Researcher: The target is a HIT family hydrolase from Bacteria, and the binder is an 83-residue minibinder.
Target sequence: MEYQPDNIFAKILRNEAPSYKIYEDDATYVMMDIMPESRGHLLVLPKEGAVNIFDISDEAIAACAKTCKKIAPALMKATKADGLIISQFNHAPAGQTVFHLHCHLVPVYEGQSRQSHGRVAADADELQALAKEIASYIE
Starting binder sequence: MTLQEKARFLLEELREDVREGAEGREKLSLEELAEIAFAALEEAAEEYPDDPEIQILARAFLSNPGGAMHEAFYFYEEEKASQ

Here is the predicted structure of the unmutated complex.
């Protein structure tokens, strides 16, 4: 599959589309998922234009992993979650819908099931407040 | 049409539905945008029942809706900026 630079995540990285930004460095971008599986579901994107695991450079995927590690404590503190799932999908049959690599960080709360159906959008004010709180805990 | 061209087609249908839903409205919530996005994807799946690539794409979007929702949000912000 050829990388298409007009995908929505590429537009977000170029500041051409809106997002609830949490963190950014030279290699990665972190934002809220606006159709969360659980409260605090966020995405880590490489700035490198790669479709998925099969065409990303070693350096860019390593940077994503380091950013996941950096963000996870702040996310857990802000949400008071009991656990965390980190996942990354490759190709549509596996659930990939935007063809720019992204890692999901999904908080897990004891006694709650994930909302895998994703029919309920997050409230915009709650997303903005939560993004700000997560960002405030990043070291 | 390639898989990427079919994905683009579905996104253009979504863009039109968002524009129509926002027409004459002062504000749409993210929940209202999600309702528009899911309706558009479900309609596409119903319109092309024998296209396996459209079925795969629609199923992926409906089970992992963040991507479609980010697109809807982008189209909505574009429409608001043009009013």
């Amino acid at each position: 599959m050829e990388y298409q630079p007009d995908n929505i995540f590429a537009k977000i990285l170029r500041n051409e589309a809106p997002s609830y930004k949490i963190y950014e460095d030279d290699a990665t971008y972190v934002m809220m998922d606006i159709m969360p599986e659980s409260r605090g579901h966020l995405l880590v994107l490489p700035k490198e234009g790669a479709v998925n695991i099969f065409d990303i450079s070693d350096e860019a995927i390593a940077a994503c992993a380091k950013t996941c590690k950096k963000i996870a404590p702040a996310l857990m503190k802000a949400t008071k979650a009991d656990g965390l799932i980190i996942s990354q999908f490759n190709h549509a049959p596996a659930g990939q819908t935007v063809f720019h690599l992204h890692c999901h960080l999904v908080p897990v709360y004891e006694g709650q099931s994930r909302q895998s159906h994703g029919r309920v959008a997050a409230d915009a004010d709650e997303l903005q407040a939560l993004a700000k709180e997560i960002a405030s805990y990043i070291e | 049409m390639t898989l990427q061209e079919k994905a683009r087609f579905l996104l253009e249908e979504l863009r039109e539905d968002v524009r129509e839903g926002a027409e004459g409205r002062e504000k749409l919530s993210l929940e209202e945008l999600a309702e528009i996005a899911f309706a558009a994807l479900e309609e596409a799946a119903e319109e092309y029942p024998d296209d396996p690539e459209i079925q795969i794409l629609a199923r992926a979007f409906l089970s992992n809706p963040g991507g479609a929702m980010h697109e809807a949000f982008y189209f909505y912000e574009e429409e608001k900026a043009s009013q």
Nothing here has been tested at the bench: the structures and the effects on binding are all computed by a model. The first change is F61Y, in helix 3 of the binder. Ranked against the starting design, which is predicted to bind the target more strongly?

Modeller: Neither; the two are predicted to be about equivalent, so the starting design remains the current lead. In the lead, the binder's F61 packs against the target's T97, in a loop. Y61 keeps that packing and adds a side-chain hydrogen bond to the backbone of T97. The likely reading is that the ring does most of the work here, and the extra polar contact adds little.

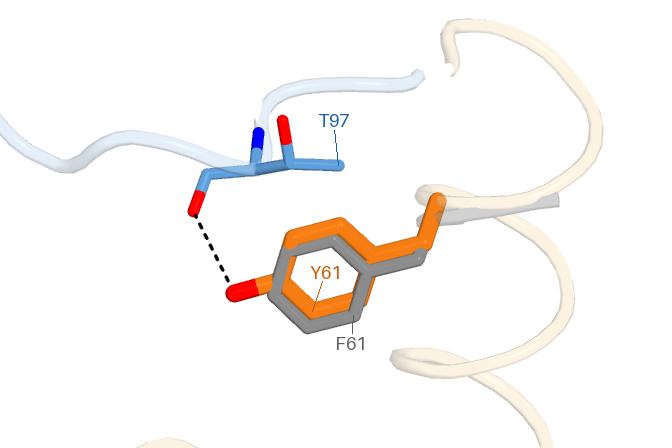
F61Y in close-up, with the old side chain in gray, the new one in orange and the target's T97 in blue. In every panel, a dashed line is a polar contact in that particular model; the description keeps to bonds found in a majority of the models.

Researcher: Next is a double mutant, E42W/H70L. E42 is in helix 2 of the binder and H70 in helix 4. Does the binder become less sticky toward the target?

Modeller: Yes, it is predicted to be less sticky, so neither change is kept. In the current lead, the binder's E42 forms a salt bridge with the target's R119, while H70 packs on the target's F9, M31 and I34. The model gives no trustworthy placement for either new side chain, so their contacts can't be described. Leucine is greasy enough for that neighbourhood but lacks histidine's aromatic ring, which may be part of the cost. With two changes made at once, the blame can't be divided.

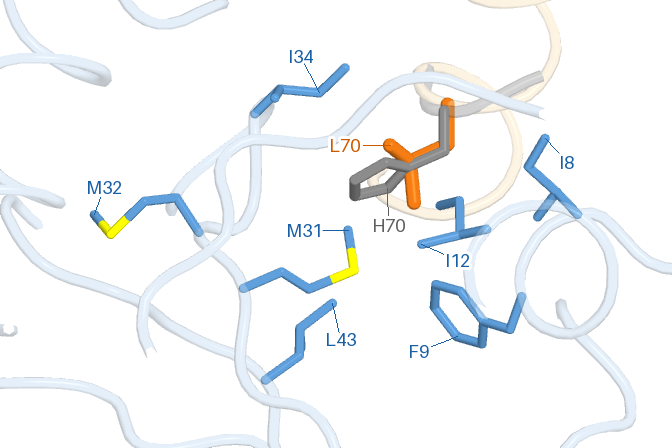
H70L in close-up, with the target's I8, F9, I12, M31, M32, I34 and L43.

Researcher: True or false: F38K/N64F strengthens binding to the target. F38 is in helix 2 of the binder, and N64 is in the loop before helix 4.

Modeller: False; predicted binding gets much weaker, and the current lead is unchanged. The binder's F38 packs on the target's M35 and R119, and N64 makes a side-chain hydrogen bond to the backbone of the target's G95. The mutant's side chains are not placed reliably, so what replaces those contacts is unknown. One plausible problem is lysine at 38: it gives up an aromatic ring and brings a positive charge towards R119, which is also positive. The part played by N64F can't be separated out.

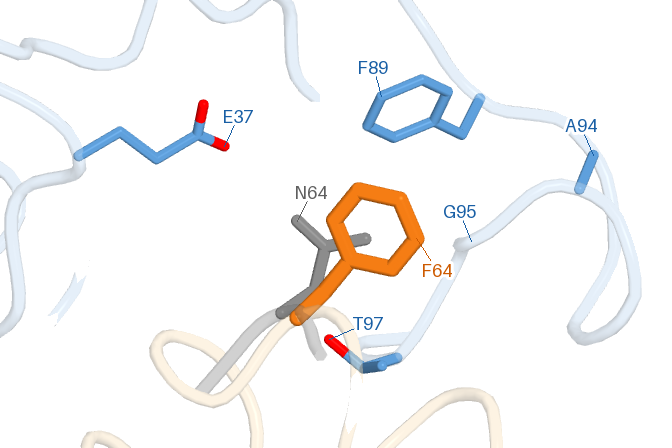
N64F in close-up, with the target's E37, F89, A94, G95 and T97.

Researcher: I'm planning to introduce E42D/E77V, one change in helix 2 and one in helix 4. What happens to binding?

Modeller: It is predicted to stay put, and the current lead stands without these changes. E42 has its salt bridge with the target's R119. D42 keeps the negative charge on a shorter side chain and makes no steady contact with the target. At the other position, V77 still packs on the target's P18, as E77 does. The inference is that the salt bridge contributes little overall, although a small loss at 42 could be hidden by a small gain at 77.

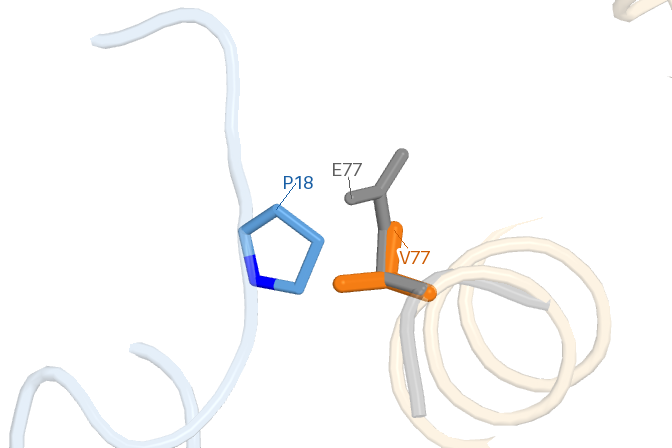
E77V in close-up, with the target's P18.

Researcher: Now a single change, A60H, in helix 3 of the binder. Does binding rise?

Modeller: No, the prediction is that it stays flat, so A60 is retained. Both the alanine and the histidine pack on A92, in a helix of the target. Elsewhere the mutant loses some contacts: the hydrogen bond from the binder's Q4 to the backbone of the target's E2, the packing of A34 on M35, and that of I56 on A92. The contacts alone would suggest some loss, and they don't explain why the ranking holds level.

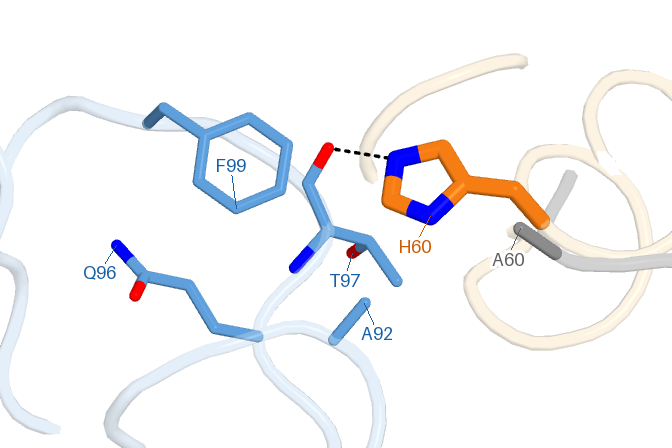
A60H in close-up, the old binder laid onto the new pose, with the target's A92, Q96, T97 and F99.

Researcher: Take N64Y/F73W next, in the loop and in helix 4. After both changes, how well does this binder bind?

Modeller: Probably better than before, by the model's ranking. Both changes are carried forward, and this mutant becomes the current lead. N64 had a hydrogen bond to the backbone of the target's G95; Y64 instead packs on G95 and F89. F73 packed on the target's P18, Y20 and I34, and W73 keeps all three while adding S19. H70 also gains contact with I12, while E77 loses P18. Tryptophan's larger aromatic surface may suit this patch, but the two changes arrive together, so neither can claim the gain.

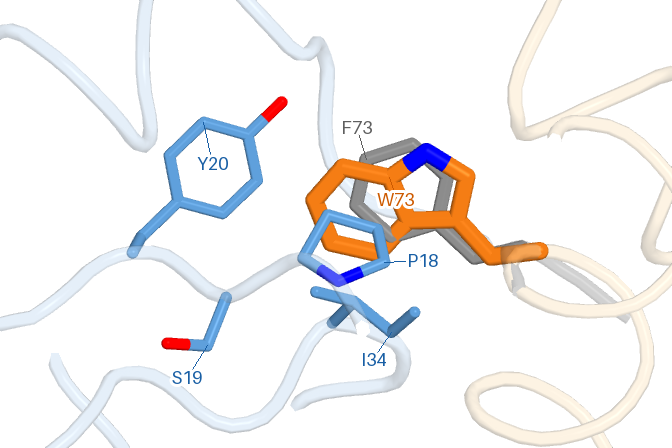
F73W in close-up, with the target's P18, S19, Y20 and I34.

Researcher: From that lead, consider Y64S/E71A. Y64 is the new loop residue and E71 is in helix 4. Which is predicted to bind more strongly, the mutant or the lead?

Modeller: The lead, by a wide margin in the predictions, so Y64 and E71 both stay. Y64 packs on the target's F89 and G95, and E71 packs on I8, in a helix of the target. The model can't settle where S64 and A71 sit. Both replacements are much smaller than what they replace, so lost packing is a reasonable suspicion, though the mutant doesn't show which loss matters more.

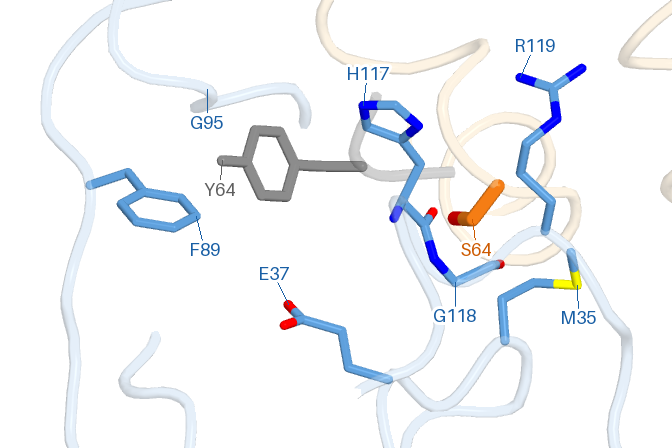
Y64S in close-up, the mutant laid onto the earlier design's pose, with the target's M35, E37, F89, G95, H117, G118 and R119.

Researcher: With W73V/Y74H, two neighbours in helix 4, does the binder become less sticky toward the target?

Modeller: Yes, less sticky according to the model, and the current lead keeps W73 and Y74. W73 packs on the target's P18, S19, Y20 and I34, whereas V73 only grazes P18 and I34. H74 holds on to everything Y74 touches: the target's I8, K11 and A17. The binder's R15 also comes close to K11, and both are positively charged. The shrinkage at 73 is the more visible loss and may account for much of the drop, but Y74H isn't tested alone.

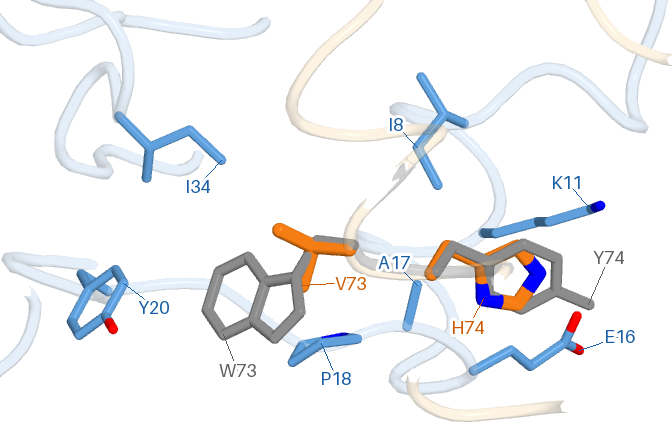
W73V and Y74H in close-up, with the target's I8, K11, E16, A17, P18, Y20 and I34.

Researcher: True or false: L30D/A34V strengthens binding to the target. Both positions are in helix 2 of the binder.

Modeller: False; binding is predicted to be far weaker, and the lead is untouched. L30 packs on the target's A124, and A34 packs on M35. Neither new side chain has a dependable position in the model. Aspartate puts a negative charge where a greasy leucine met a nonpolar alanine, a likely source of trouble. A34V might add to it, but this mutant can't tell us.

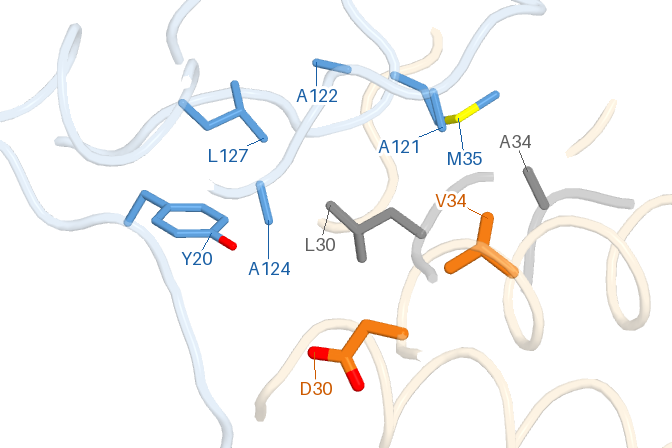
L30D and A34V in close-up, the mutant laid onto the earlier design's pose, with the target's Y20, M35, A121, A122, A124 and L127.

Researcher: I'm planning to introduce S63Q/G67Y, at the end of helix 3 and in helix 4. What happens to binding?

Modeller: It is predicted to decrease sharply, so the current lead keeps S63 and G67. The contacts don't explain this. Q63 makes the same fleeting contact with the target's H117 as S63. G67 hardly meets I8, T97 and V98, yet Y67 packs on all three, and E77 regains P18. A possible reason is size: glycine has no side chain, and a tyrosine may be too bulky for that spot even while it touches more of the target.

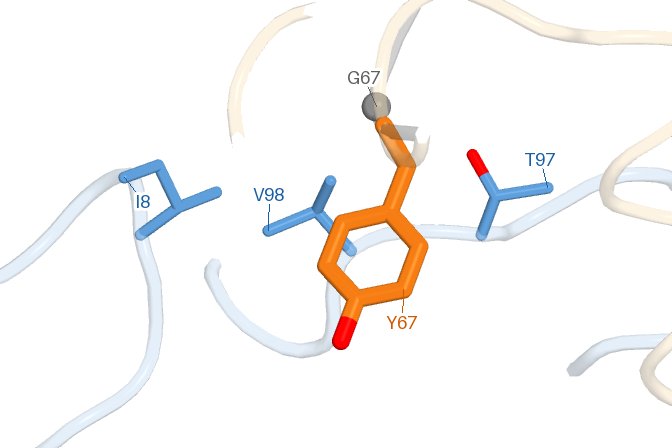
G67Y in close-up, with the target's I8, T97 and V98.

Researcher: Determine whether binding rises after L30F/L62P, in helices 2 and 3.

Modeller: No, it is predicted to fall, and neither change is adopted. Again the contact list looks no poorer. L30 packs on the target's A124, while F30 packs on A124, Y20, I34 and L127. P62 brushes H117, G118 and R119, where L62 brushes H117 and R119. At the target's M1, the binder's L3 gains packing as Q4 loses it. Proline fits poorly within a helix, so L62P may carry a cost that the contacts don't show, but the two changes aren't separated.

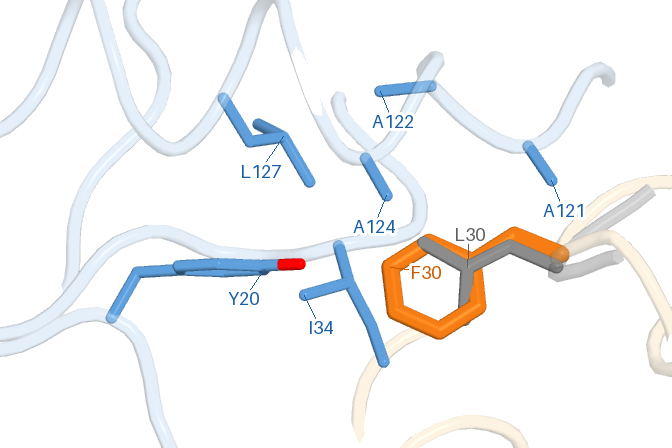
L30F in close-up, with the target's Y20, I34, A121, A122, A124 and L127.

Researcher: After E71Y alone, in helix 4, how well does this binder bind?

Modeller: Probably better than before, on the model's ranking, and Y71 joins the current lead. E71 packs on the target's I8. Y71 still does, and its side chain adds a hydrogen bond to the backbone of I8. L30 gains contact with I34, while H70 loses I12. Because this is a single change, the predicted gain belongs to it. The inference is that an aromatic side chain with a polar end suits I8 better than a charged one.

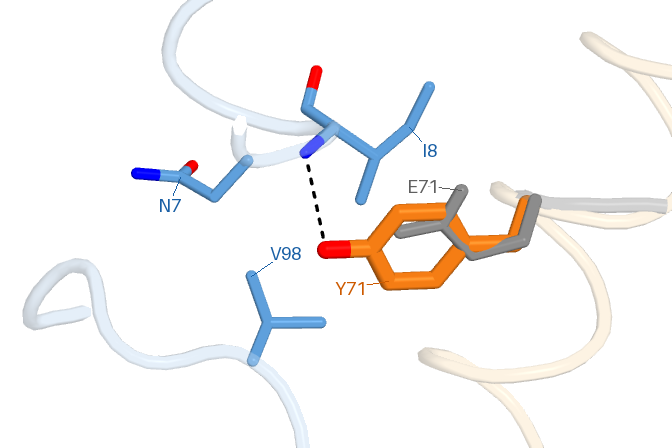
E71Y in close-up, with the target's N7, I8 and V98.

Researcher: Rank Q4K/F38A against this new lead. Q4 is in helix 1 of the binder and F38 in helix 2. Which is predicted to bind more strongly?

Modeller: The lead, by a large predicted margin, so Q4 and F38 remain. Q4 packs on the target's M1, and its side chain hydrogen-bonds to the backbone of E2. F38 packs on M35 and R119. The mutant's pose is too uncertain to say what K4 and A38 touch. Alanine is far smaller than phenylalanine, so lost packing at 38 is one likely contributor. The share due to Q4K is unknown.

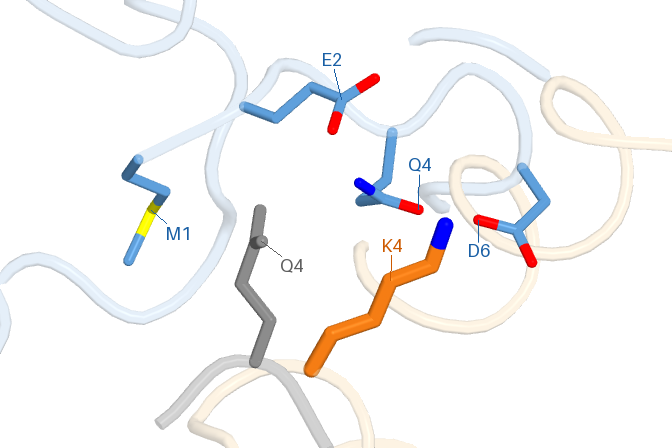
Q4K in close-up, the mutant laid onto the earlier design's pose, with the target's M1, E2, Q4 and D6.

Researcher: With I56V, in helix 3, does the binder become less sticky toward the target?

Modeller: No, it is predicted to be equally sticky, and the current lead keeps I56. Isoleucine and valine both pack on the target's A92 and P93. Valine is slightly smaller but just as greasy, which probably explains why so little changes.

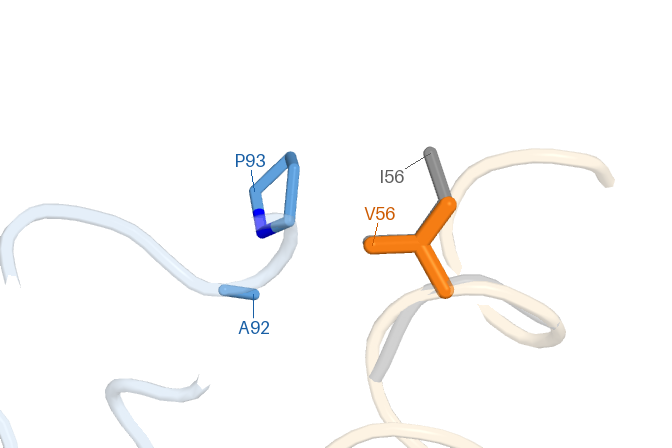
I56V in close-up, with the target's A92 and P93.

Researcher: True or false: D17A/H70F strengthens binding to the target. D17 is in helix 1 of the binder, and H70 is the helix 4 position seen earlier with leucine.

Modeller: True; binding is predicted to improve, and both changes enter the current lead. H70 packs on the target's I8, F9, M31 and I34. F70 keeps all four and adds I12, D33 and L43, while L30 loses I34. Position 17 has no steady contact with the target before or after. Phenylalanine is aromatic and nonpolar, a good match for these mostly greasy neighbours, so H70F is the likelier source of the gain. Still, D17A isn't tested separately.

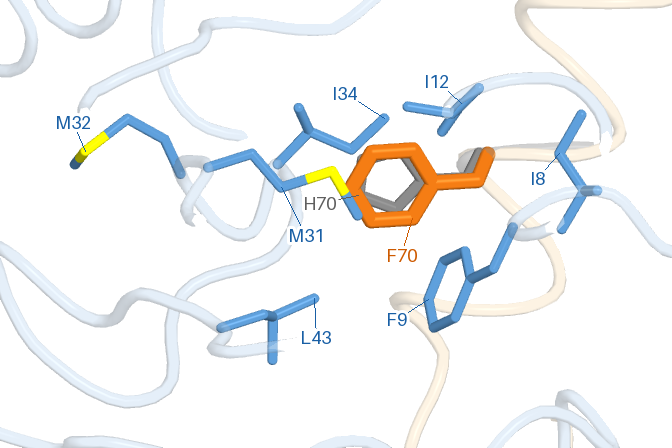
H70F in close-up, with the target's I8, F9, I12, M31, M32, I34 and L43.

Researcher: I'm planning to introduce A60Y/M69Q, in helices 3 and 4. What happens to binding?

Modeller: The model expects a large decrease, so A60 and M69 stay. A60 packs on the target's A92 and G95, and M69 packs on I34 and M35. No reliable position emerges for either replacement. Glutamine is polar where methionine met two greasy residues, which may hurt. A60Y could also contribute, and the pair can't be split.

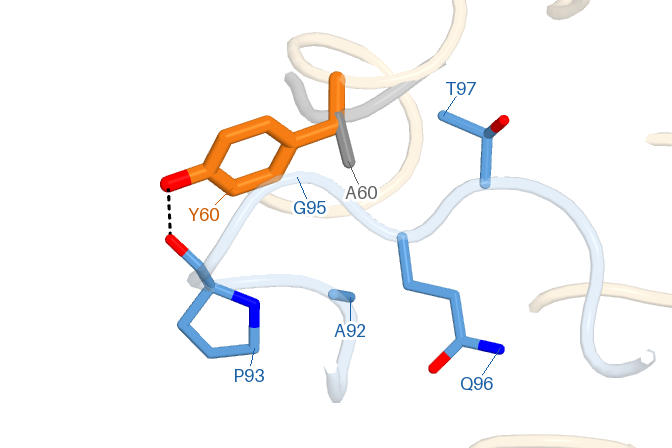
A60Y in close-up, with the target's A92, P93, G95, Q96 and T97.

Researcher: Which design is the overall best, then?

Modeller: It is the lead that came from D17A/H70F. It carries D17A, N64Y, H70F, E71Y and F73W, and it is predicted to bind far more strongly than the starting design.
Final binder sequence: MTLQEKARFLLEELREAVREGAEGREKLSLEELAEIAFAALEEAAEEYPDDPEIQILARAFLSYPGGAMFYAWYFYEEEKASQ

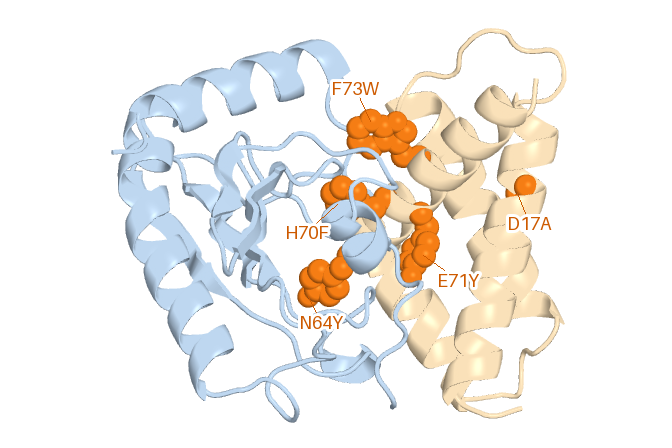
The whole final complex, with the target in pale blue, the binder in pale orange and the side chains that differ from the start as orange spheres.

Researcher: What does this target want from a binder?

Modeller: The predictions favor a helix 4 rich in aromatic side chains. Position 70 lies against the target's I8, F9, I12, M31, I34 and L43, and phenylalanine looks better there than histidine or leucine, though both comparisons include a second change. Position 71 gives the clearest lesson: tyrosine, tested alone, outranks glutamate by packing on I8 and bonding to its backbone. At 73, a broad tryptophan is favored over P18, S19, Y20 and I34, and valine looks too small. Y74 is worth keeping beside I8, K11 and A17, although histidine there preserves the contacts.

Around that core, the predictions favor tyrosine at 64, against F89 and G95, and greasy side chains at 30, 38 and 69, facing A124 and M35 among others. Helix 3 is more forgiving: valine at 56, histidine at 60 and tyrosine at 61 each leave the ranking level when tested alone.

What to avoid is a charge at 30 or 38, a polar side chain at 69, a small one at 64 or 73, and bulk at 67. All of those warnings come from paired changes, so they are suspicions rather than settled rules. More contacts don't guarantee a better prediction either: G67Y and L30F both touch more of the target, in mutants that rank lower.